# Editing an antibody against Listeria Lmo2424

The target is the Lmo2424 protein from Listeria, possibly a single domain of it: MRTAQKKGEDFVVFFFTPMCGSCQIASRLVDVVIEADGIQTEVAKVNLNYVPDIAQSLEITSVPALVKFKNGQPADLSYQLHDATAIFEFLYSE

The starting antibody Fv, numbered sequentially along each chain: VH: EVQLVESGGGVVQPGGSLRLSCVASGFTFSKFHMNWVRQAPGKGLEWVAFVSSDGSEKYYAESVRGRFTISRDDSKNTVFLQMDSLRPEDTAIYYCAKSILTRRRGVITNAILHWGQGTLVTVSS VL: QSALTQPASVSGSPGQSITISCTGTTSDIGGYTFVSWYQQHPGKAPKAIIFDRLILDSGISNRFSGSKFGNTASLTISGLQAEDEADYYCAADASNSPALFGGGTKVTVL

The two are predicted to dock like this:
Amino acid sequence: MRTAQKKGEDFVVFFFTPMCGSCQIASRLVDVVIEADGIQTEVAKVNLNYVPDIAQSLEITSVPALVKFKNGQPADLSYQLHDATAIFEFLYSE
Amino acid sequence: EVQLVESGGGVVQPGGSLRLSCVASGFTFSKFHMNWVRQAPGKGLEWVAFVSSDGSEKYYAESVRGRFTISRDDSKNTVFLQMDSLRPEDTAIYYCAKSILTRRRGVITNAILHWGQGTLVTVSS
Amino acid sequence: QSALTQPASVSGSPGQSITISCTGTTSDIGGYTFVSWYQQHPGKAPKAIIFDRLILDSGISNRFSGSKFGNTASLTISGLQAEDEADYYCAADASNSPALFGGGTKVTVL
């Protein structure tokens, strides 16, 4: 995640914590959606407990969360990870 | 909230025609593929037709090929099923369904994510 | 051209686990094909519950799980509850159809 930021890449991060039931469901939905046609975005899964400095700088207030990076910079944030439709729309690039 | 609302069902004689509509809301319609799936009374589910998100690809079940036409109007968030030359065996509840296509090592699979409540078509003399 | 094969019915008591099988050919279920599962309560529309062994909707209980071995996919419902009484359909792609459904399985909670 930090290496991709330094290189100015486009990517998405899925933030979770291990004791989060809704994170487990959202993580499974991401696994389905990244296989979909129209999704070319790389998604990394990051345990938020290991990156509290990143959580603060990105102003992440809840998990699960998706954060989109463009040119290594945060560009969008979503907490709407309750179904595959919402995740697909967030990851879809036009 | 995702909603798919079908309409246009009714009673028609064999050889007749009907046009079904499905109005979508709660998602970006142009990003999703659309399907019609039917269920005869007391029977299982049968896929009927598919149209890709950009409208470029259309597929039909062999039982309806040449008689049914799927189309979409993204400006109205609506998918249609034109049903011509209707037969008694076309009697069913017709569901509108939205999907995405997934790919794993070259294998493409249609993942249906949401279904409408259905509209009843009855073909009888 | 053949439907996916499911048992016509499966029953269990509250709190028990049940498994619904879905069998096809290698081209239907084998290899890298995803199998999906749909739940339909009487008089209601189908609802997607599982795609490829994974829960599709945050409203679906963790009691539902999917698996696949060879040409057979399985849906397991653990901790069976009265509201699980419904018809269950598997689906996979076939060579000429974006969705080939099984015949459906009626789950009865005793």
């Amino acid at each position: 995640m930090r290496t991709a930021q330094k290189k100015g890449e486009d990517f998405v991060v899925f933030f979770f914590t291990p004791m989060c039931g809704s994170c487990q469901i959202a993580s499974r939905l991401v696994d389905v959606v990244i296989e979909a046609d129209g999704i070319q975005t790389e998604v990394a899964k990051v345990n938020l407990n290991y990156v509290p400095d990143i959580a603060q700088s990105l102003e992440i207030t809840s998990v699960p969360a998706l954060v989109k990076f463009k040119n290594g910079q945060p560009a969008d944030l979503s907490y709407q990870l309750h179904d595959a439709t919402a995740i697909f729309e967030f990851l879809y690039s036009e | 909230e995702v909603q798919l609302v079908e309409s246009g069902g009714g009673v028609v004689q064999p050889g007749g025609s009907l046009r079904l509509s499905c109005v979508a809301s709660g998602f970006t319609f142009s990003k999703f593929h659309m399907n019609w799936v039917r269920q005869a009374p007391g029977k299982g589910l049968e896929w009927v037709a598919f149209v890709s998100s950009d409208g470029s690809e259309k597929y039909y079940a062999e039982s309806v090929r040449g008689r049914f036409t799927i189309s979409r109007d993204d400006s109205k968030n609506t998918v249609f099923l034109q049903m011509d030359s209707l037969r008694p065996e076309d009697t069913a509840i017709y569901y509108c369904a939205k999907s995405i296509l997934t790919r794993r090592r070259g294998v493409i699979t249609n993942a249906i994510l949401h279904w409408g409540q259905g509209t009843l078509v009855t073909v009888s003399s | 051209q053949s439907a996916l094969t499911q048992p016509a019915s499966v029953s269990g008591s509250p709190g028990q686990s049940i498994t619904i099988s879905c069998t096809g050919t290698t081209s239907d279920i084998g290899g890298y094909t995803f199998v999906s599962w749909y739940q339909q309560h009487p008089g209601k529309a189908p609802k997607a519950i599982i795609f490829d062994r994974l829960i599709l909707d945050s409203g679906i209980s963790n009691r539902f799980s999917g698996s696949k071995f060879g040409n057979t996919a399985s849906l397991t419902i653990s901790g069976l509850q009265a509201e699980d009484e419904a018809d269950y359909y598997c689906a996979a792609d076939a060579s000429n159809s974006p969705a080939l459904f099984g015949g459906g399985t009626k789950v009865t909670v005793l």

All structures and binding effects described here are computed predictions, not laboratory measurements.

## Trial 1

The starting design has no reliable pose, so heavy-chain A111 and light-chain P98 have no known contacts. What is heavy-chain A111L with light-chain P98M likely to do to binding?

Prediction: Likely enhance it. Heavy-chain L111 only grazes target V32, and light-chain M98 makes no lasting contact. So little contact does not explain the gain, and neither edit can be credited alone. Both pass into the new parent.

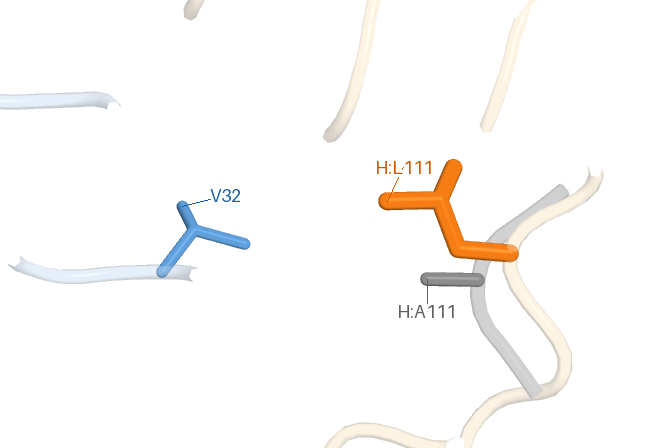
Heavy-chain A111L beside target V32, with the old side chain gray, the new one orange and target residues blue. Dashes in these pictures mark polar contacts in a single prediction; some don't hold up in repeat predictions, and the text doesn't count them.

## Trial 2

In CDR-H1, heavy-chain T28 hydrogen-bonds to target E89, while heavy-chain F32 rests against target T85, F88 and E89. If we introduced T28I/F32Y, should we expect the binder to improve?

Prediction: No, expect a decline. The pose becomes uncertain. Isoleucine lacks threonine's hydrogen-bonding hydroxyl, and tyrosine adds a hydroxyl to a ring that may already fit closely. Either could be responsible. The parent stays.

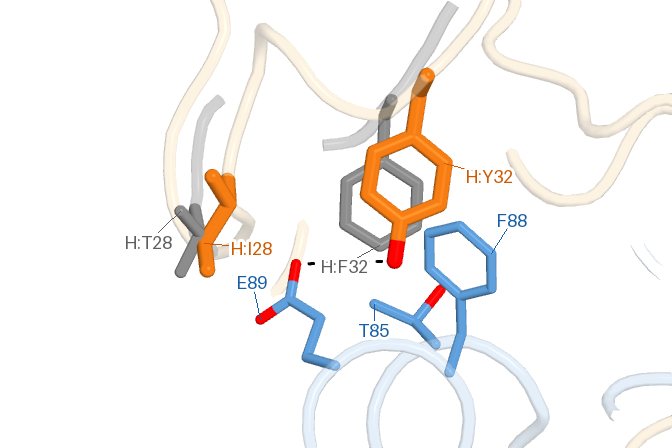
Heavy-chain T28I/F32Y with target T85, F88 and E89.

## Trial 3

Heavy-chain F32 covers target T85, F88 and E89. Light-chain S58, in CDR-L2, lies against target H82, their backbones hydrogen-bonded. Does heavy-chain F32L with light-chain S58D damage binding?

Prediction: It does; binding is expected to suffer badly. No dependable pose remains. Leucine may fail to replace the flat aromatic face, or aspartate may bring unwelcome charge near target D83. Neither edit is kept.

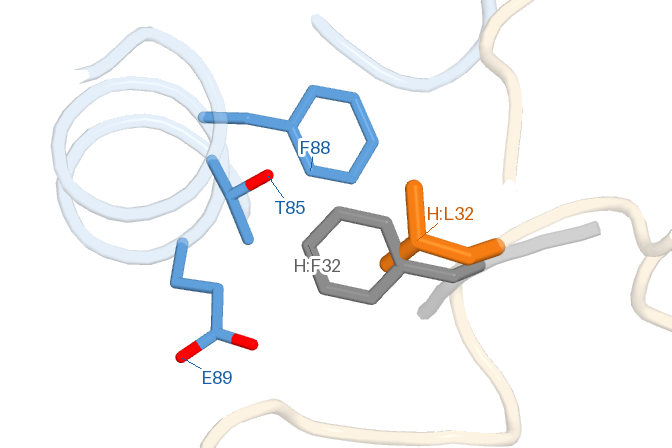
Heavy-chain F32L with target T85, F88 and E89.

## Trial 4

Heavy-chain T28 and F32 meet the target helix around E89, heavy-chain L113 contacts target A84, and light-chain framework residue F51 contacts target V32. What would you expect from heavy-chain T28R/F32W/L113T with light-chain F51I?

Prediction: Expect much weaker binding. The model cannot place the antibody with confidence. Several nonpolar contacts change shape together, which plausibly spoils the fit, though no single culprit can be identified. The parent is unchanged.

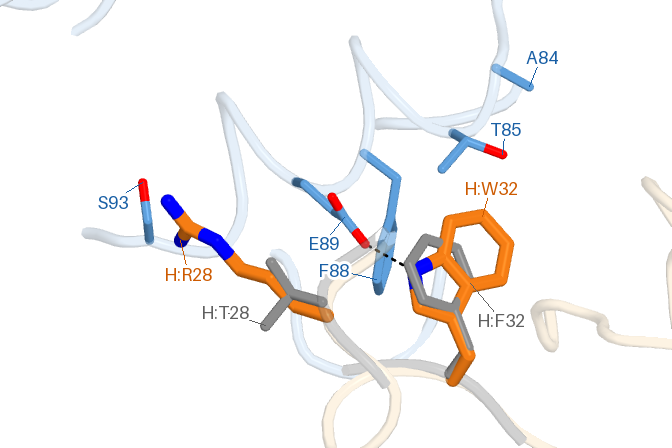
Heavy-chain T28R/F32W with target A84, T85, F88, E89 and S93.

## Trial 5

Heavy-chain I100, in CDR-H3, nestles against target A36 and F88. Is I100V harmful or helpful to the complex?

Prediction: Harmful. Valine keeps the same partners, and elsewhere the heavy-chain L101 backbone gains a hydrogen bond to target D37 while light-chain L56 settles against target V32. These contacts do not explain the decline; perhaps the shorter side chain fills the space less well. Isoleucine stays.

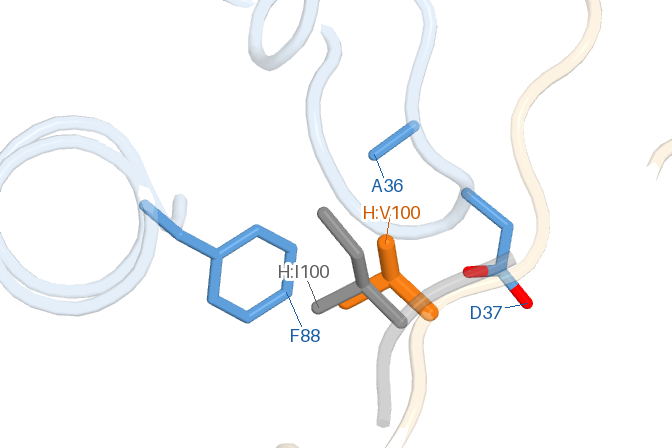
Heavy-chain I100V with target A36, D37 and F88.

## Trial 6

Heavy-chain F27 only brushes target T85 and E89, whereas heavy-chain F32 sits firmly on both and on target F88. Does F27N/F32I compromise binding relative to the parent?

Prediction: Yes, severely. The pose is no longer reliable. Branched isoleucine may be a poor substitute for the ring at heavy-chain 32, and polar asparagine at 27 could unsettle the loop. Both edits are dropped.

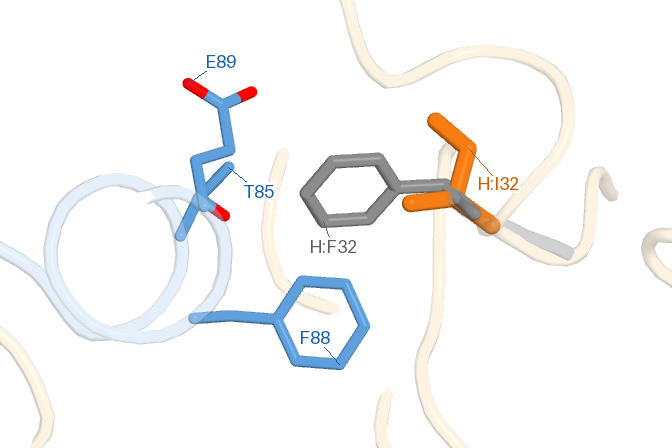
Heavy-chain F32I with target T85, F88 and E89.

## Trial 7

Heavy-chain I100 contacts target A36 and F88. Heavy-chain R103 shares a backbone hydrogen bond with target E35, which heavy-chain R104 also touches, and light-chain S58 pairs with target H82. What is heavy-chain I100W/R103L/R104G with light-chain S58A likely to do to binding?

Prediction: Likely diminish it greatly. No clear pose emerges. Tryptophan may be too bulky, and removing the arginines takes positive charge away from an acidic target loop. These effects cannot be separated, and the parent stands.

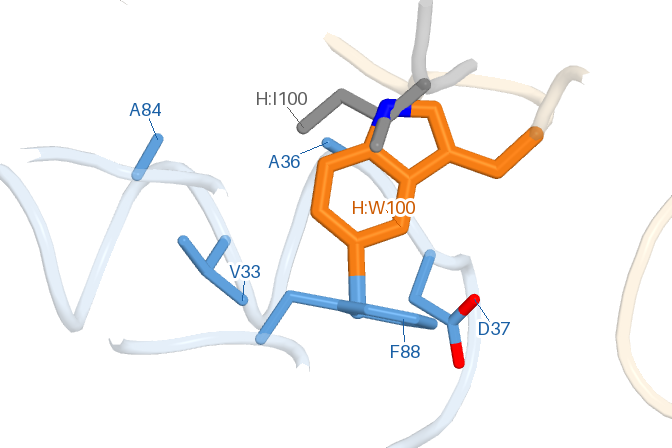
Heavy-chain I100W with target V33, A36, D37, A84 and F88.

## Trial 8

Heavy-chain L101 lies against target D37, with a hydrogen bond between their backbones. If we introduced L101R, should we expect the binder to improve?

Prediction: Yes, a large improvement is expected. Arginine preserves the backbone bond and forms a salt bridge with target D37. Heavy-chain K31 also gains a salt bridge to target E89. The likely reason for the gain is that a carboxylate formerly beside a nonpolar side chain now has a charged partner. This design becomes the parent.

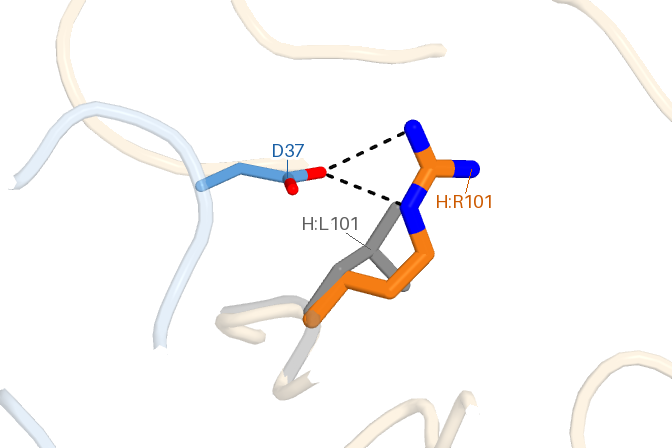
Heavy-chain L101R with target D37.

## Trial 9

Heavy-chain R101 holds that salt bridge to target D37, and heavy-chain T102 lightly touches target V32, E35 and A36. Does R101K/T102D damage binding?

Prediction: It does; a steep loss is expected. Lysine keeps the backbone bond and touches target D37, as heavy-chain R103 now does, but lysine forms no salt bridge. Heavy-chain D102 lies against target E35, placing like charges together. Arginine's particular geometry may matter, or the added acid may do the harm. Neither edit is retained.

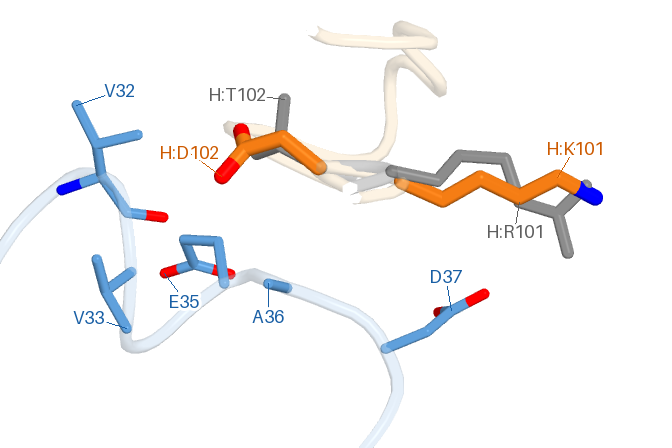
Heavy-chain R101K/T102D with target V32, V33, E35, A36 and D37.

## Trial 10

Heavy-chain L113, near the end of CDR-H3, rests on target A84. What would you expect if L113V were applied?

Prediction: Expect far weaker binding. Valine loses target A84 and merely skims target T85, although heavy-chain R101 gains packing against target D37. This lone edit suggests that leucine's reach is needed to meet the small alanine side chain. Leucine stays.

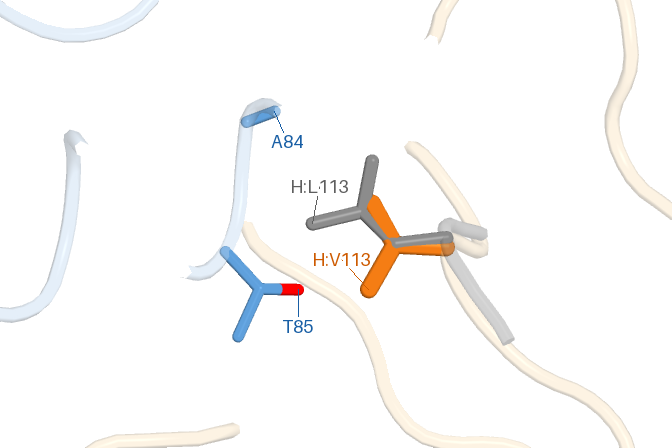
Heavy-chain L113V with target A84 and T85.

## Trial 11

Heavy-chain I108 and T109 have no stable target contacts. In CDR-L2, light-chain L54 lies against target R28, and light-chain I55 against target I25. Is heavy-chain I108T/T109I with light-chain L54D/I55P harmful or helpful?

Prediction: Helpful. Light-chain D54 keeps its packing and adds a salt bridge to target R28, while light-chain P55 still meets target I25. The edited heavy-chain residues remain without steady contacts, but their loop's interactions shift. Heavy-chain T102 now packs against target A36 and hydrogen-bonds to the target V32 backbone. Heavy-chain R103 trades its backbone bond with target E35 for a side-chain bond to that backbone, and heavy-chain R104 loses its packing and salt bridge there.

The new charge pair is a plausible contributor, but no edit is isolated. All four enter the parent.

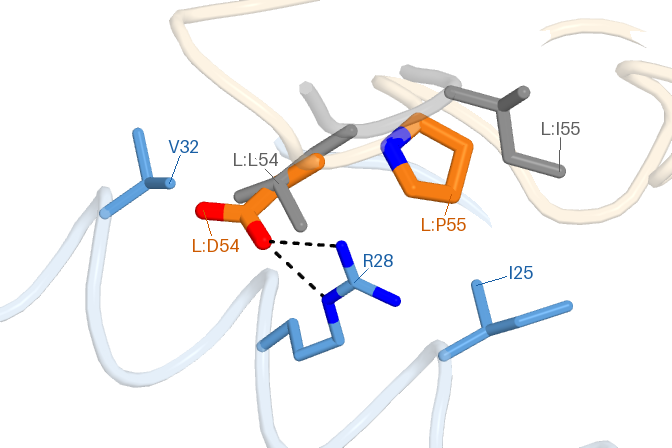
Light-chain L54D/I55P with target I25, R28 and V32.

## Trial 12

Heavy-chain F32 and L113 contact the target helix carrying A84 and F88. Heavy-chain R101 and R103 both form salt bridges to target D37 and hydrogen-bond to its loop's backbone. Does F32I/R101H/R103N/L113F compromise binding relative to the parent?

Prediction: Yes, drastically. Confidence in the pose is lost. Removing the arginines while reshaping nonpolar contacts probably weakens both polar and nonpolar anchoring. All four edits are discarded.

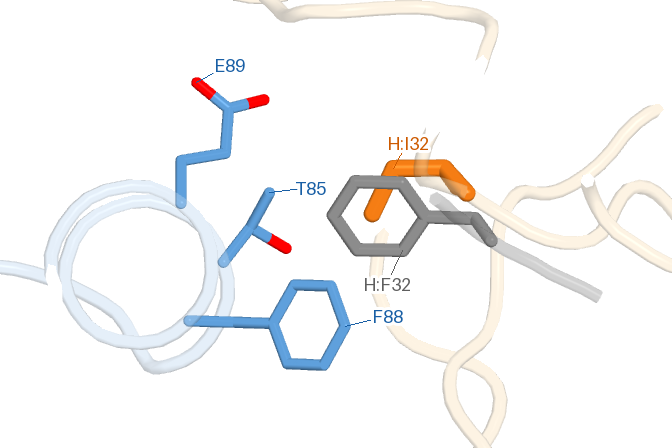
Heavy-chain F32I with target T85, F88 and E89.

## Trial 13

Heavy-chain T102 bonds to the target V32 backbone and touches target A36. Light-chain F51 contacts target V32, the light-chain R53 backbone bonds to target R28, and light-chain P55 meets target I25. What is heavy-chain T102Y with light-chain F51Y/R53L/P55A likely to do to binding?

Prediction: Likely diminish it. Heavy-chain Y102 lies on target E35 and A36 without threonine's hydrogen bond. Light-chain Y51 moves to target L29, light-chain A55 moves to target R28, and light-chain L53 loses steady contact. Heavy-chain H33 and R103 also lose their polar links to target D37, and R103 its bond to target E35. The bulkier residues may displace this network. The parent stays.

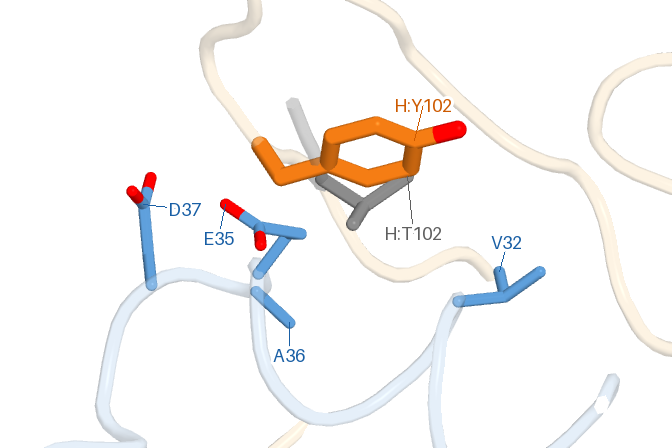
Heavy-chain T102Y with target V32, E35, A36 and D37.

## Trial 14

Heavy-chain F27 grazes target T85 and E89, while heavy-chain R101 binds target D37 through backbone and side chain. If we introduced F27Y/R101N, should we expect the binder to improve?

Prediction: No, expect a decline. Tyrosine makes the same glancing contacts. Asparagine retains the backbone bond and touches target D37 but cannot form a salt bridge. Heavy-chain H33 also loses its bond to target D37, and heavy-chain I100 loses target A36. The missing arginine is the likelier cause, though it is not isolated. Neither edit is kept.

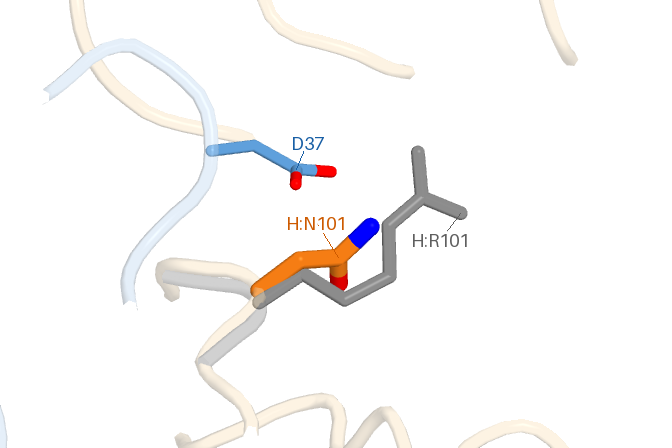
Heavy-chain R101N with target D37.

## Trial 15

In this parent, heavy-chain K31 leans on target Y92, and light-chain D54 forms a salt bridge with target R28. Does heavy-chain K31S with light-chain D54F damage binding?

Prediction: It does; binding is expected to suffer. Each new residue still touches its partner, and heavy-chain R101 gains packing against target D37, but the bridge to target R28 disappears. This fits a preference for an acid at light-chain 54, although losing the lysine may also matter. The parent is retained.

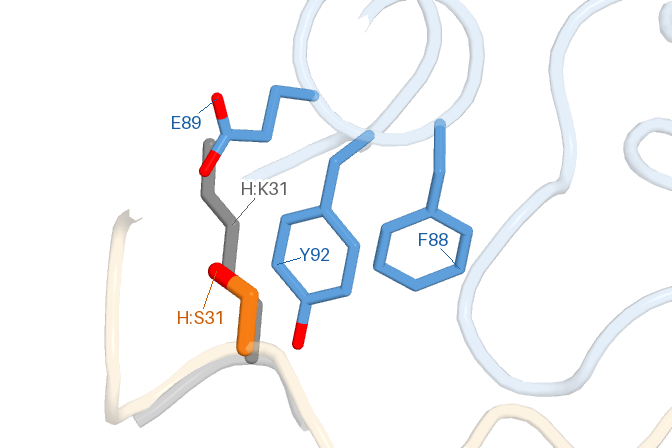
Heavy-chain K31S with target F88, E89 and Y92.

## Trial 16

The light-chain R53 backbone bonds to target R28, and light-chain L56 skims target L29, D83 and A84. Light-chain D57 touches target D83, and light-chain S58 pairs with target H82. What would you expect from R53K/L56F/D57S/S58V?

Prediction: Expect roughly unchanged binding. Light-chain K53 loses steady contact, while F56 and S57 keep their predecessors' partners. Light-chain V58 preserves its packing and backbone bond with target H82 and also reaches target S22 and I25. Heavy-chain T102 gains packing on target V32. Gains and losses may cancel, or this stretch may simply be tolerant. The parent stays.

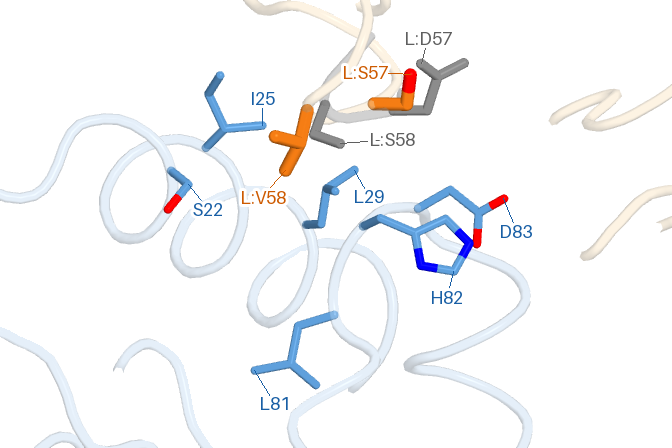
Light-chain D57S/S58V with target S22, I25, L29, L81, H82 and D83.

## The resulting design

The best design comes from trial 11 and carries heavy-chain L101R/I108T/T109I/A111L and light-chain L54D/I55P/P98M. It has a confidently modelled interface and is predicted to bind far better than the start.

Its sequences are: VH: EVQLVESGGGVVQPGGSLRLSCVASGFTFSKFHMNWVRQAPGKGLEWVAFVSSDGSEKYYAESVRGRFTISRDDSKNTVFLQMDSLRPEDTAIYYCAKSIRTRRRGVTINLILHWGQGTLVTVSS VL: QSALTQPASVSGSPGQSITISCTGTTSDIGGYTFVSWYQQHPGKAPKAIIFDRDPLDSGISNRFSGSKFGNTASLTISGLQAEDEADYYCAADASNSMALFGGGTKVTVL

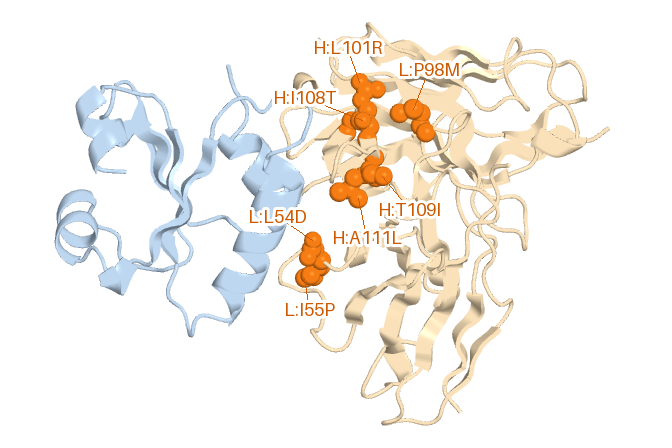
The whole final complex, with the target pale blue, the binder pale orange and side chains that differ from the start as orange spheres.

## What does this target want from a binder?

The predictions favor complementary charges beside closely fitted nonpolar contacts. The clearest preference is arginine at heavy-chain 101, facing target D37, with heavy-chain H33 and R103 supporting it. Small, polar heavy-chain T102 suits the neighboring target backbone. Target R28 appears to favor an acid at light-chain 54.

The nonpolar contacts favor isoleucine at heavy-chain 100 against target A36 and F88, and leucine at heavy-chain 113 against target A84; shortening either to valine lowers predicted binding. Phenylalanine is the safest choice at heavy-chain 32, since every design replacing it loses its reliable pose, though always alongside other edits.

With less certainty, the predictions favor keeping heavy-chain T28 bonded to target E89, light-chain F51 against target V32, and the backbone bond between light-chain 58 and target H82. They argue against acidic or bulky residues at heavy-chain 102, and against stripping positive charge from the loop facing target E35 and D37.